# Side-chain changes in an antibody Fv against ice-binding protein 1

The starting design is an antibody Fv modelled against the BIG2 domain of ice-binding protein 1 from Shewanella frigidimarina.

Target sequence: NSIVVSPTNLSLVKGMNKQFAATATYSDGSVADISTSVTWSSADTLVATIDVNGLANGKAAGSSLITATSGAQSNSTNLTV

Starting design: VH: QVQLQESGPGLVKPSETLSLTCTVSGFSISDYLVHWVRQAPGKGLEWLGVINGDGDTRYNTPFTSRLTISVDTSKNQFSLKLSSVTAADTAVYYCARGTDNGLDHWGQGTLVTVSS VL: EIVLTQSPDFQSVTPKEKVTITCRASQSVHNYLHWYQQKPDQSPKLLIKHASTLHSGIPSRFSGSGSGTDFTLTINSLEAEDAATYYCQQTFRSPKTFGQGTKLEIK

Co-folded model of the target and the binder:
């Protein structure tokens, strides 16, 4: 019923990769890793990219918001390169 | 010392192509975004586009058919070409570096006048 | 496209007073909102980045606040050198648009 994105507010060196994870919490209290099921996006792909599995790559100095979306639920965190 | 310097012809005829170069020093152009911004006389700032060191670009919507931004890493230079210019394109053109999501260093700007 | 609307367009102010300039975004830009100062015949100068972080070398009388769609630049005790045009800019999504500007003059 909610999504948690990790890591949060990461600083990443240009050219390096970081695997992001999305964790779902359901209405019955159970949790699941949904990193490969969510839609990942980067607000500014000239600064940082993120692939379908949540692997981010730093492209240029700056910041971009990373968002994981599953249906109507989403959560975001800032990625600084 | 980070520096950006715009250069190019100050006068361009209507319907021709405006061509500018931004020469940078004090930072690696492969690591930073460079933006082009213009300001018509007495008017506000207008964002034109941006490029990273890999040559990836984004352009402001009204300019997508006319604007080309490119990078030459061997020369530490960024280029802007704006085709089919009119008097409405008369402006001071700036290049600026973006770090930490702000344009923290700007060139001095170069006035380009479009006049027959 | 995200439109940034500044208010006011122009303000005549008295030295030592507090000045507030607002910037409203047509859709959320989170905290990817920056403020610039431009004096006549000069390039713009970054003042505030990420809504509230003071850029290096900028006097502490400048501050920024807000998130999402409503942002404020504050000059706590206006000095004569602060007469300039101020712009907000969002960098959340391309195009990285600017507000229309707010001109401050000294009374």
């Amino acid at each position: 019923n909610s999504i948690v994105v990790s890591p949060t507010n990461l600083s990443l060196v240009k050219g390096m990769n970081k695997q992001f994870a999305a964790t779902a919490t359901y209405s019955d209290g159970s949790v699941a890793d949904i990193s490969t099921s969510v839609t990942w996006s980067s607000a500014d792909t000239l600064v940082a990219t993120i692939d379908v599995n949540g692997l981010a790559n730093g492209k240029a100095a700056g910041s971009s918001l990373i968002t994981a979306t599953s249906g109507a639920q989403s959560n975001s965190t800032n990625l600084t390169v | 010392q980070v520096q950006l310097q715009e250069s190019g012809p100050g006068l361009v005829k209507p319907s021709e192509t405006l061509s500018l170069t931004c020469t940078v020093s004090g930072f690696s152009i492969s690591d930073y975004l460079v933006h082009w911004v213009r300001q018509a006389p007495g008017k506000g700032l207008e964002w034109l586009g941006v490029i990273n060191g890999d040559g990836d670009t984004r352009y402001n919507t009204p300019f997508t058919s006319r604007l080309t931004i490119s990078v030459d890493t061997s020369k530490n230079q960024f280029s802007l070409k704006l085709s089919s210019v009119t008097a409405a394109d008369t402006a001071v053109y700036y290049c600026a570096r973006g770090t930490d999501n702000g344009l923290d260093h700007w060139g001095q700007g170069t006035l380009v006048t479009v006049s027959s | 496209e995200i439109v940034l609307t500044q208010s006011p367009d122009f303000q005549s102010v008295t030295p030592k007073e507090k000045v507030t300039i607002t910037c409203r975004a047509s859709q959320s830009v989170h905290n990817y909102l920056h403020w610039y100062q431009q004096k006549p015949d000069q390039s713009p100068k970054l003042l505030i980045k990420h809504a509230s972080t003071l850029h290096s070398g900028i006097p502490s009388r400048f501050s920024g606040s807000g998130s999402g769609t409503d942002f404020t630049l504050t000059i706590n005790s206006l000095e004569a050198e602060d007469a300039a045009t101020y712009y907000c800019q969002q960098t959340f999504r391309s195009p990285k648009t600017f507000g229309q500007g707010t001109k401050l003059e000294i009374k």

All structures and binding outcomes here are computational estimates, and none has been measured. Numbering runs sequentially along each chain; binder residues are marked heavy or light.

The heavy chain mainly covers target loops. Heavy L33 rests against target L46, V47 and A60, several CDR-H2 side chains surround target L46, and heavy D31 and D54 form salt bridges with target K14 and K59, respectively. Light Y32 lies across the target strand from S63 to L65, while light K96 pairs with target D44.

## Heavy D56E + heavy R58E

I read heavy D56E + R58E as a predicted loss for binding. Both original CDR-H2 residues contact target L46, and the arginine also hydrogen-bonds to target T45. The variant cannot be placed reliably. Reversing a charge in an already acidic loop may be costly, but neither substitution is isolated.

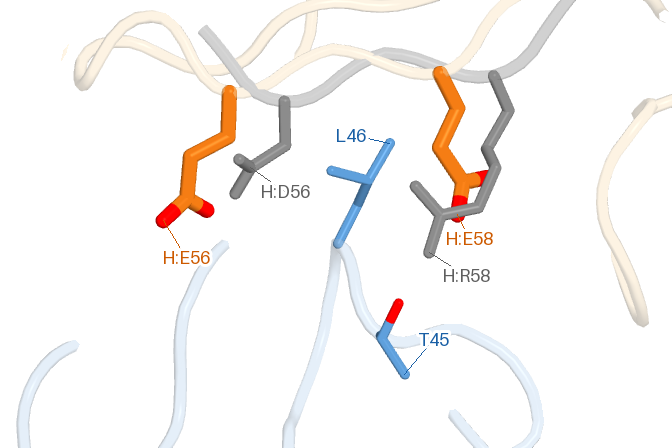
Heavy D56E + R58E near target T45 and L46, with old side chains gray, new ones orange and target residues blue. Here and below, any dashes link polar atoms that lie close in one sampled model; only those that persist from model to model count as bonds in the text.

## Light Y32H + light F92M

With light Y32H + F92M, predicted binding is flat against the current lead, still the starting design. Histidine keeps the tyrosine's hydrogen bond to target N78 but loses its contacts along S63 to L65. Methionine touches target L65, without the phenylalanine's reach to A43. The contacts do not explain why these losses cost so little.

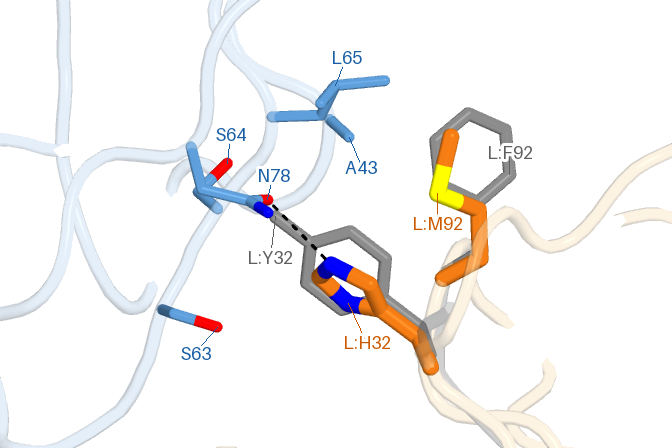
Light Y32H + F92M with target A43, S63, S64, L65 and N78.

## Light Y32F + light F92L

Given light Y32F + F92L, the variant is expected to surpass the current lead in binding. Removing the tyrosine hydroxyl ends hydrogen bonds to target N78 and the L65 backbone, yet the ring still covers S63 to L65 and now leans on N78. Leucine preserves the contacts with target A43 and L65. Nonpolar fit seems sufficient here, and both substitutions are carried forward with shared credit.

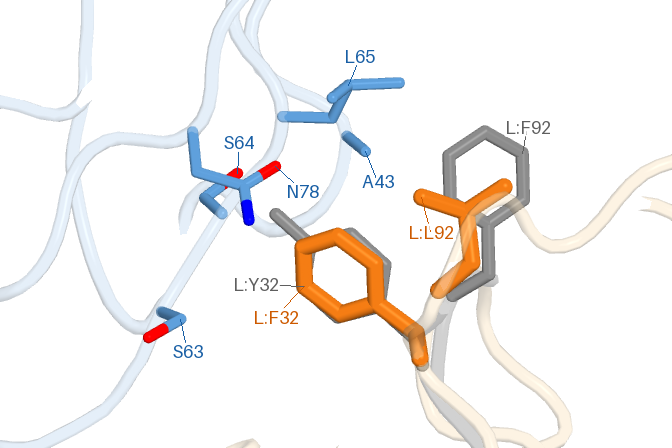
Light Y32F + F92L with target A43, S63, S64, L65 and N78.

## Light K96I

The thing to know about light K96I is that it greatly weakens the modelled interaction. This CDR-L3 lysine forms a salt bridge with target D44, which isoleucine cannot do, and no dependable binding arrangement emerges. The charge pair probably anchors the complex.

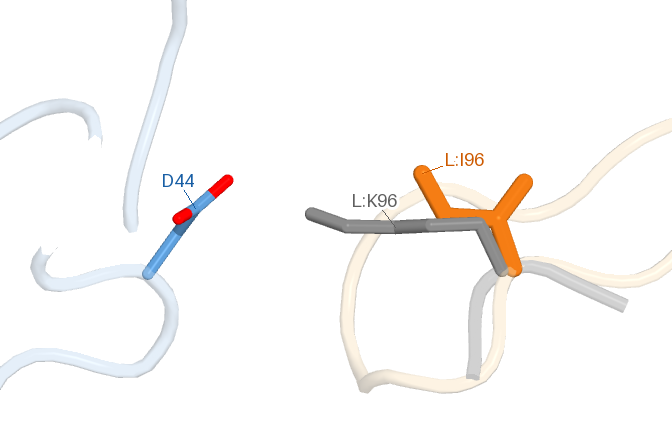
Light K96I beside target D44.

## Light L92W

The way I see it, light L92W is a loss for predicted binding. Leucine fits against target A43 and L65, whereas tryptophan only grazes L65. Light H30 also loses its contact with target L65, and several heavy-chain contacts shift. The indole may be too bulky for this spot.

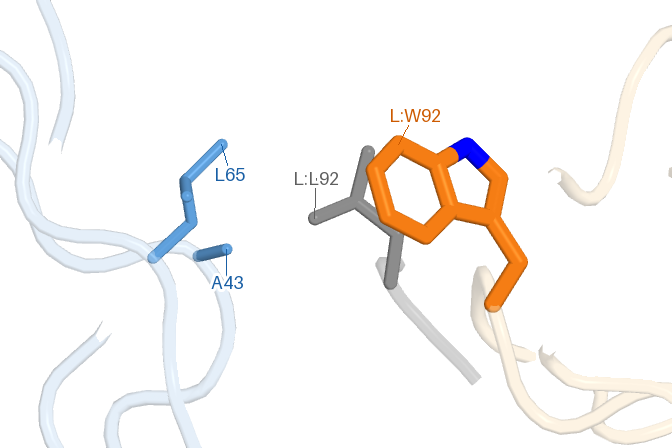
Light L92W beside target A43 and L65.

## Heavy N52L + light F32S

Heavy N52L + light F32S sends computed binding far below the current lead. Beforehand, the asparagine touches target L46 and the phenylalanine spans target S63 to L65 and N78; afterwards, the binder's placement is uncertain. Serine cannot cover what a ring covers, a plausible cause, although the leucine may contribute.

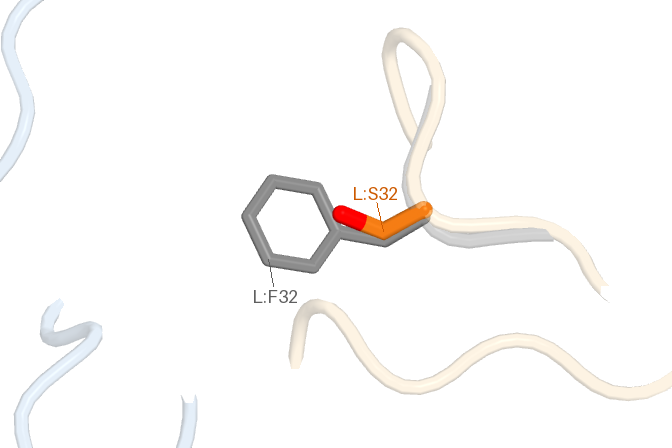
Light F32S, with the old binder overlaid on the new pose and no target residue near enough to draw.

## Heavy L33M + heavy D56L

Given heavy L33M + D56L, the variant is expected to bind far more weakly than the current lead. Both original residues contact target L46, with heavy L33 also reaching target V47 and A60. The variant has no trustworthy pose to inspect. Offering hydrophobic side chains to a hydrophobic patch is apparently not enough.

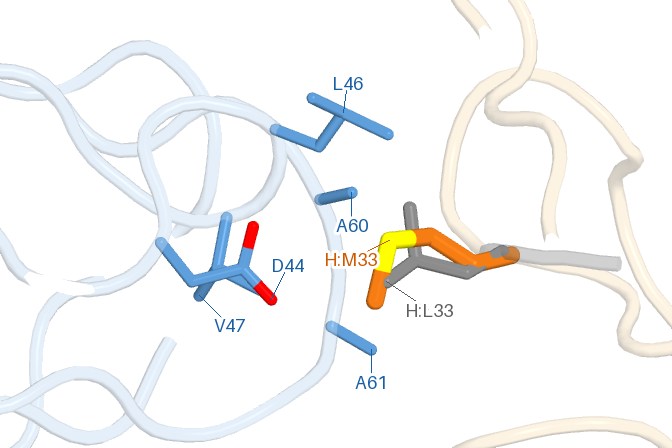
Heavy L33M with target D44, L46, V47, A60 and A61.

## Heavy Y32F + heavy D100Y

The point about heavy Y32F + D100Y is that it leaves the predicted interaction about the same. Phenylalanine rests on target A61 just as tyrosine does. In CDR-H3, the aspartate skims target G62 and S63, while its replacement presses against S63 and T80. The added contact brings no evident benefit, and the pair is dropped.

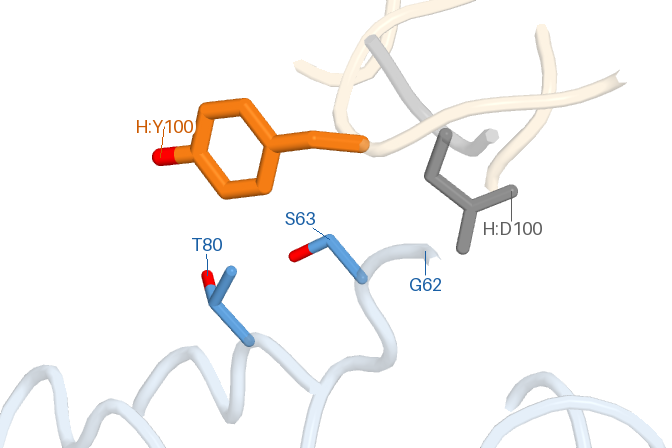
Heavy D100Y near target G62, S63 and T80, with the old binder overlaid on the new pose.

## Heavy L33P + heavy D56E

I count heavy L33P + D56E as a loss for modelled binding. Proline contacts target A60 and A61, giving up the leucine's hold on L46 and V47. Glutamate stays against target L46 and adds a salt bridge to K59. Lost hydrophobic coverage or proline's backbone constraint may outweigh that new bridge.

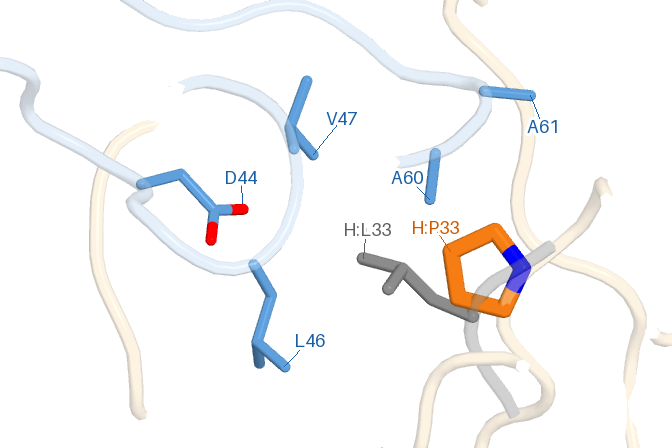
Heavy L33P with target D44, L46, V47, A60 and A61.

## Heavy G98P

With heavy G98P, predicted binding is up on the current lead. The glycine only brushes target A61, and proline makes no lasting contact. Nearby, however, heavy D100 gains a hydrogen bond to target S63, while heavy D31, L33 and D56 each lose some packing. Proline may act indirectly by restricting CDR-H3 to a useful shape. This substitution is kept.

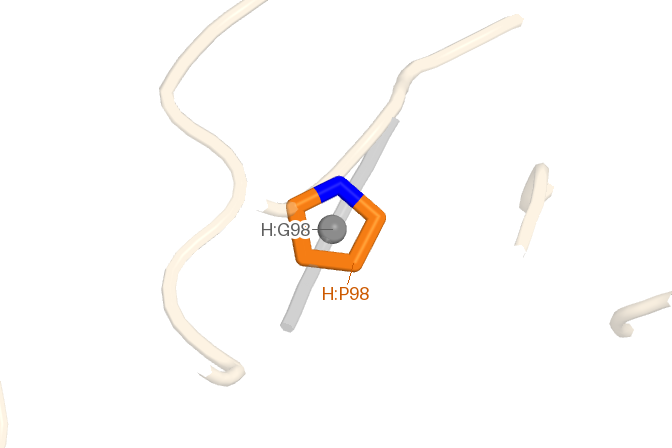
Heavy G98P, with no target residue near enough to draw.

## Heavy R58I

Given heavy R58I, binding is expected to fall slightly short of the current lead. Isoleucine retains the contact with target L46 but cannot supply the arginine's hydrogen bond to T45. Heavy D56 regains its packing against target L46, perhaps softening the loss.

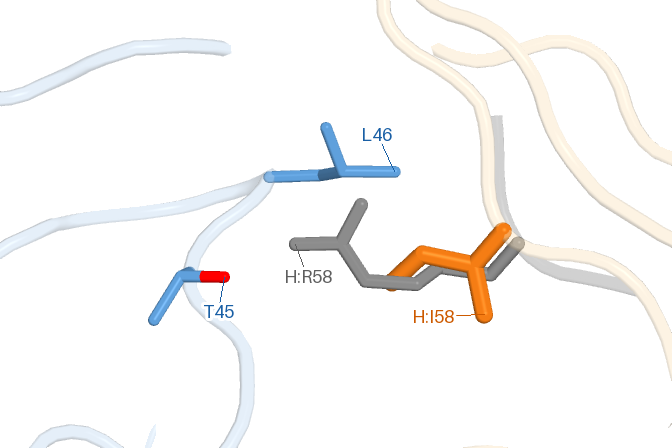
Heavy R58I beside target T45 and L46.

## Heavy D31M + heavy R58N

What matters about heavy D31M + R58N is that computed binding hardly moves. Methionine trades the salt bridge with target K14 for packing and keeps the backbone hydrogen bond to A61. Asparagine loses the bond to target T45 and scarcely reaches L46. Heavy V50 and N52 gain contacts with that leucine, which may compensate. The current lead stands.

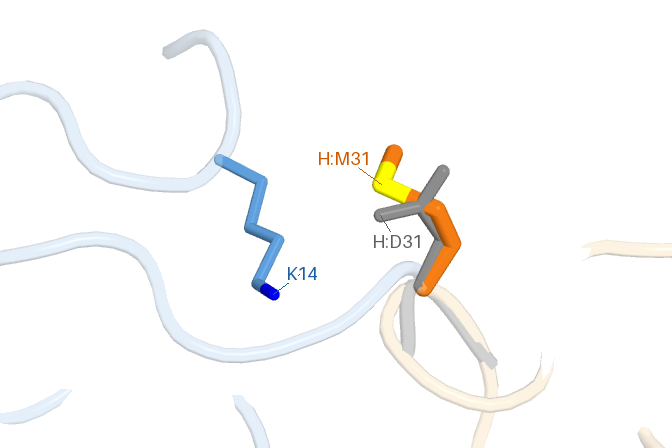
Heavy D31M beside target K14.

## Heavy D54E + heavy N101S

To my eye, heavy D54E + N101S is a non-event for predicted binding. Neither acid at heavy position 54 holds a steady contact in this background. Serine loses the asparagine's packing and hydrogen bond at target S63, and heavy D100 loses its bond to the same residue's backbone. A new hydrogen bond from light N31 to target N78 may offset this. Neither substitution is kept.

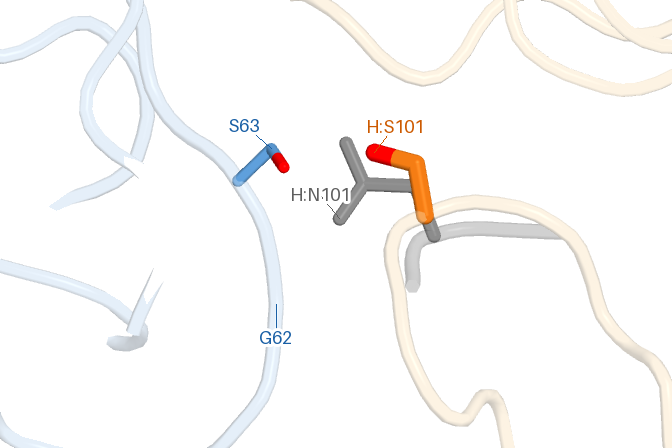
Heavy N101S beside target G62 and S63.

## Heavy D100V

Heavy D100V takes modelled binding down relative to the current lead. Aspartate hydrogen-bonds to both the backbone and side chain of target S63; valine merely rests against G62. Packing gained elsewhere does not make up the difference, suggesting that these bonds matter in the proline-containing loop.

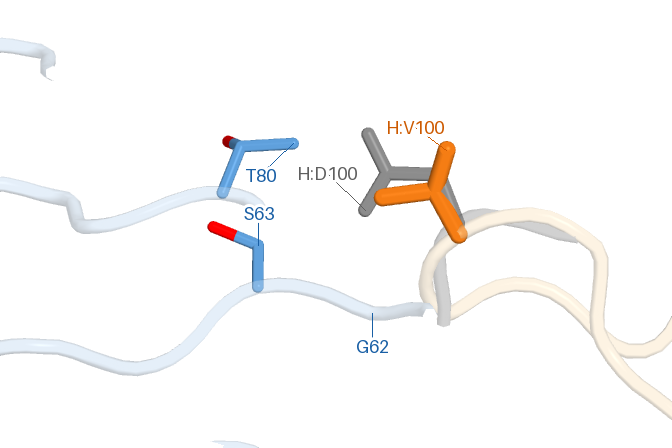
Heavy D100V with target G62, S63 and T80.

## Heavy D31S + light K96N

Given heavy D31S + light K96N, the variant is expected to trail the current lead in binding. The salt bridges to target K14 and D44 both disappear. Serine keeps the backbone bond to target A61, while asparagine finds no stable partner. The earlier variants at these positions point to losing the lysine as the likelier cause.

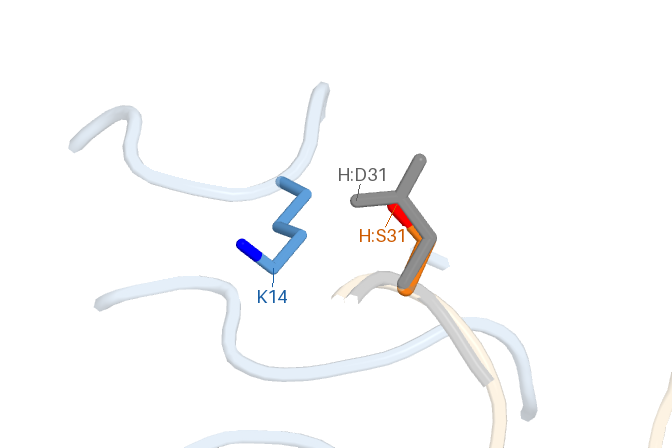
Heavy D31S beside target K14.

## Heavy N52D + heavy D56E

The thing to know about heavy N52D + D56E is that it slightly strengthens the predicted interaction. Heavy position 52 only skims target L46 either way, but the longer glutamate at heavy 56 turns a glancing contact with that leucine into packing. Light N31 also gains a hydrogen bond to target N78. Both substitutions are kept, though heavy D56E also appears in two weaker variants and cannot be credited alone.

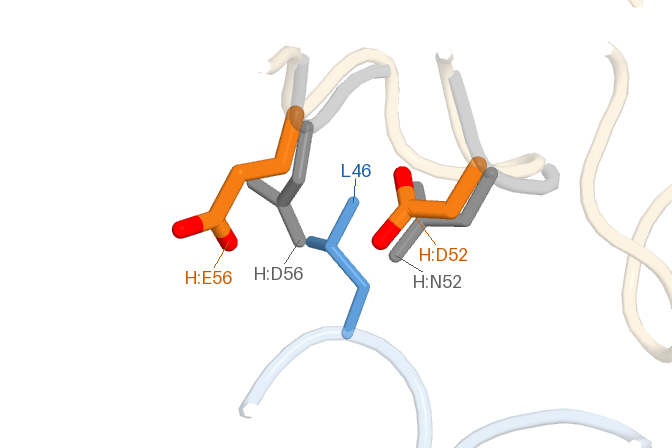
Heavy N52D + D56E beside target L46.

## The final design

The best design carries light Y32F + F92L and heavy N52D + D56E + G98P. It is predicted to bind far better than the start, with moderate confidence in the modelled interface.

Final sequence: VH: QVQLQESGPGLVKPSETLSLTCTVSGFSISDYLVHWVRQAPGKGLEWLGVIDGDGETRYNTPFTSRLTISVDTSKNQFSLKLSSVTAADTAVYYCARPTDNGLDHWGQGTLVTVSS VL: EIVLTQSPDFQSVTPKEKVTITCRASQSVHNFLHWYQQKPDQSPKLLIKHASTLHSGIPSRFSGSGSGTDFTLTINSLEAEDAATYYCQQTLRSPKTFGQGTKLEIK

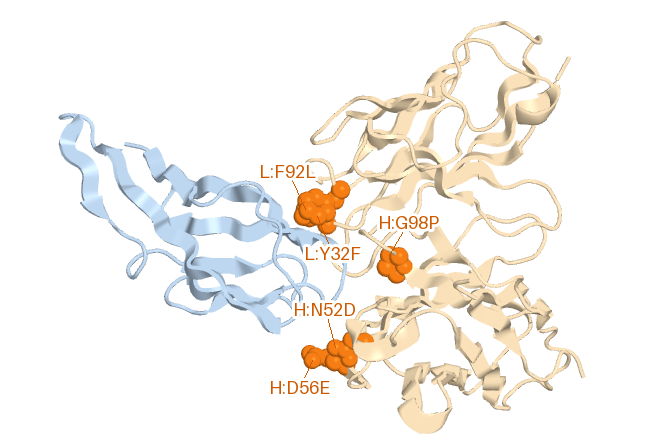
The final complex, with the target pale blue, the binder pale orange and side chains that differ from the start as orange spheres.

## What this target wants from a binder

The predictions favor well-fitted packing around the target's L46 and L65. Heavy L33, E56 and R58 cover the first, with the arginine also bonding to target T45. An aromatic ring at light 32 and a moderately sized hydrophobic residue at light 92 cover the second.

Among polar contacts, they favor lysine at light 96 opposite target D44 and aspartate at heavy 100 opposite target S63, apparently supported by proline at heavy 98. Heavy D31's salt bridge to target K14 looks more replaceable.

They argue against an uncharged residue at light 96, tryptophan at light 92 and valine at heavy 100. Less certainly, because the evidence comes from paired substitutions, they also discourage replacing heavy L33, shrinking light 32 to serine or making heavy 58 acidic.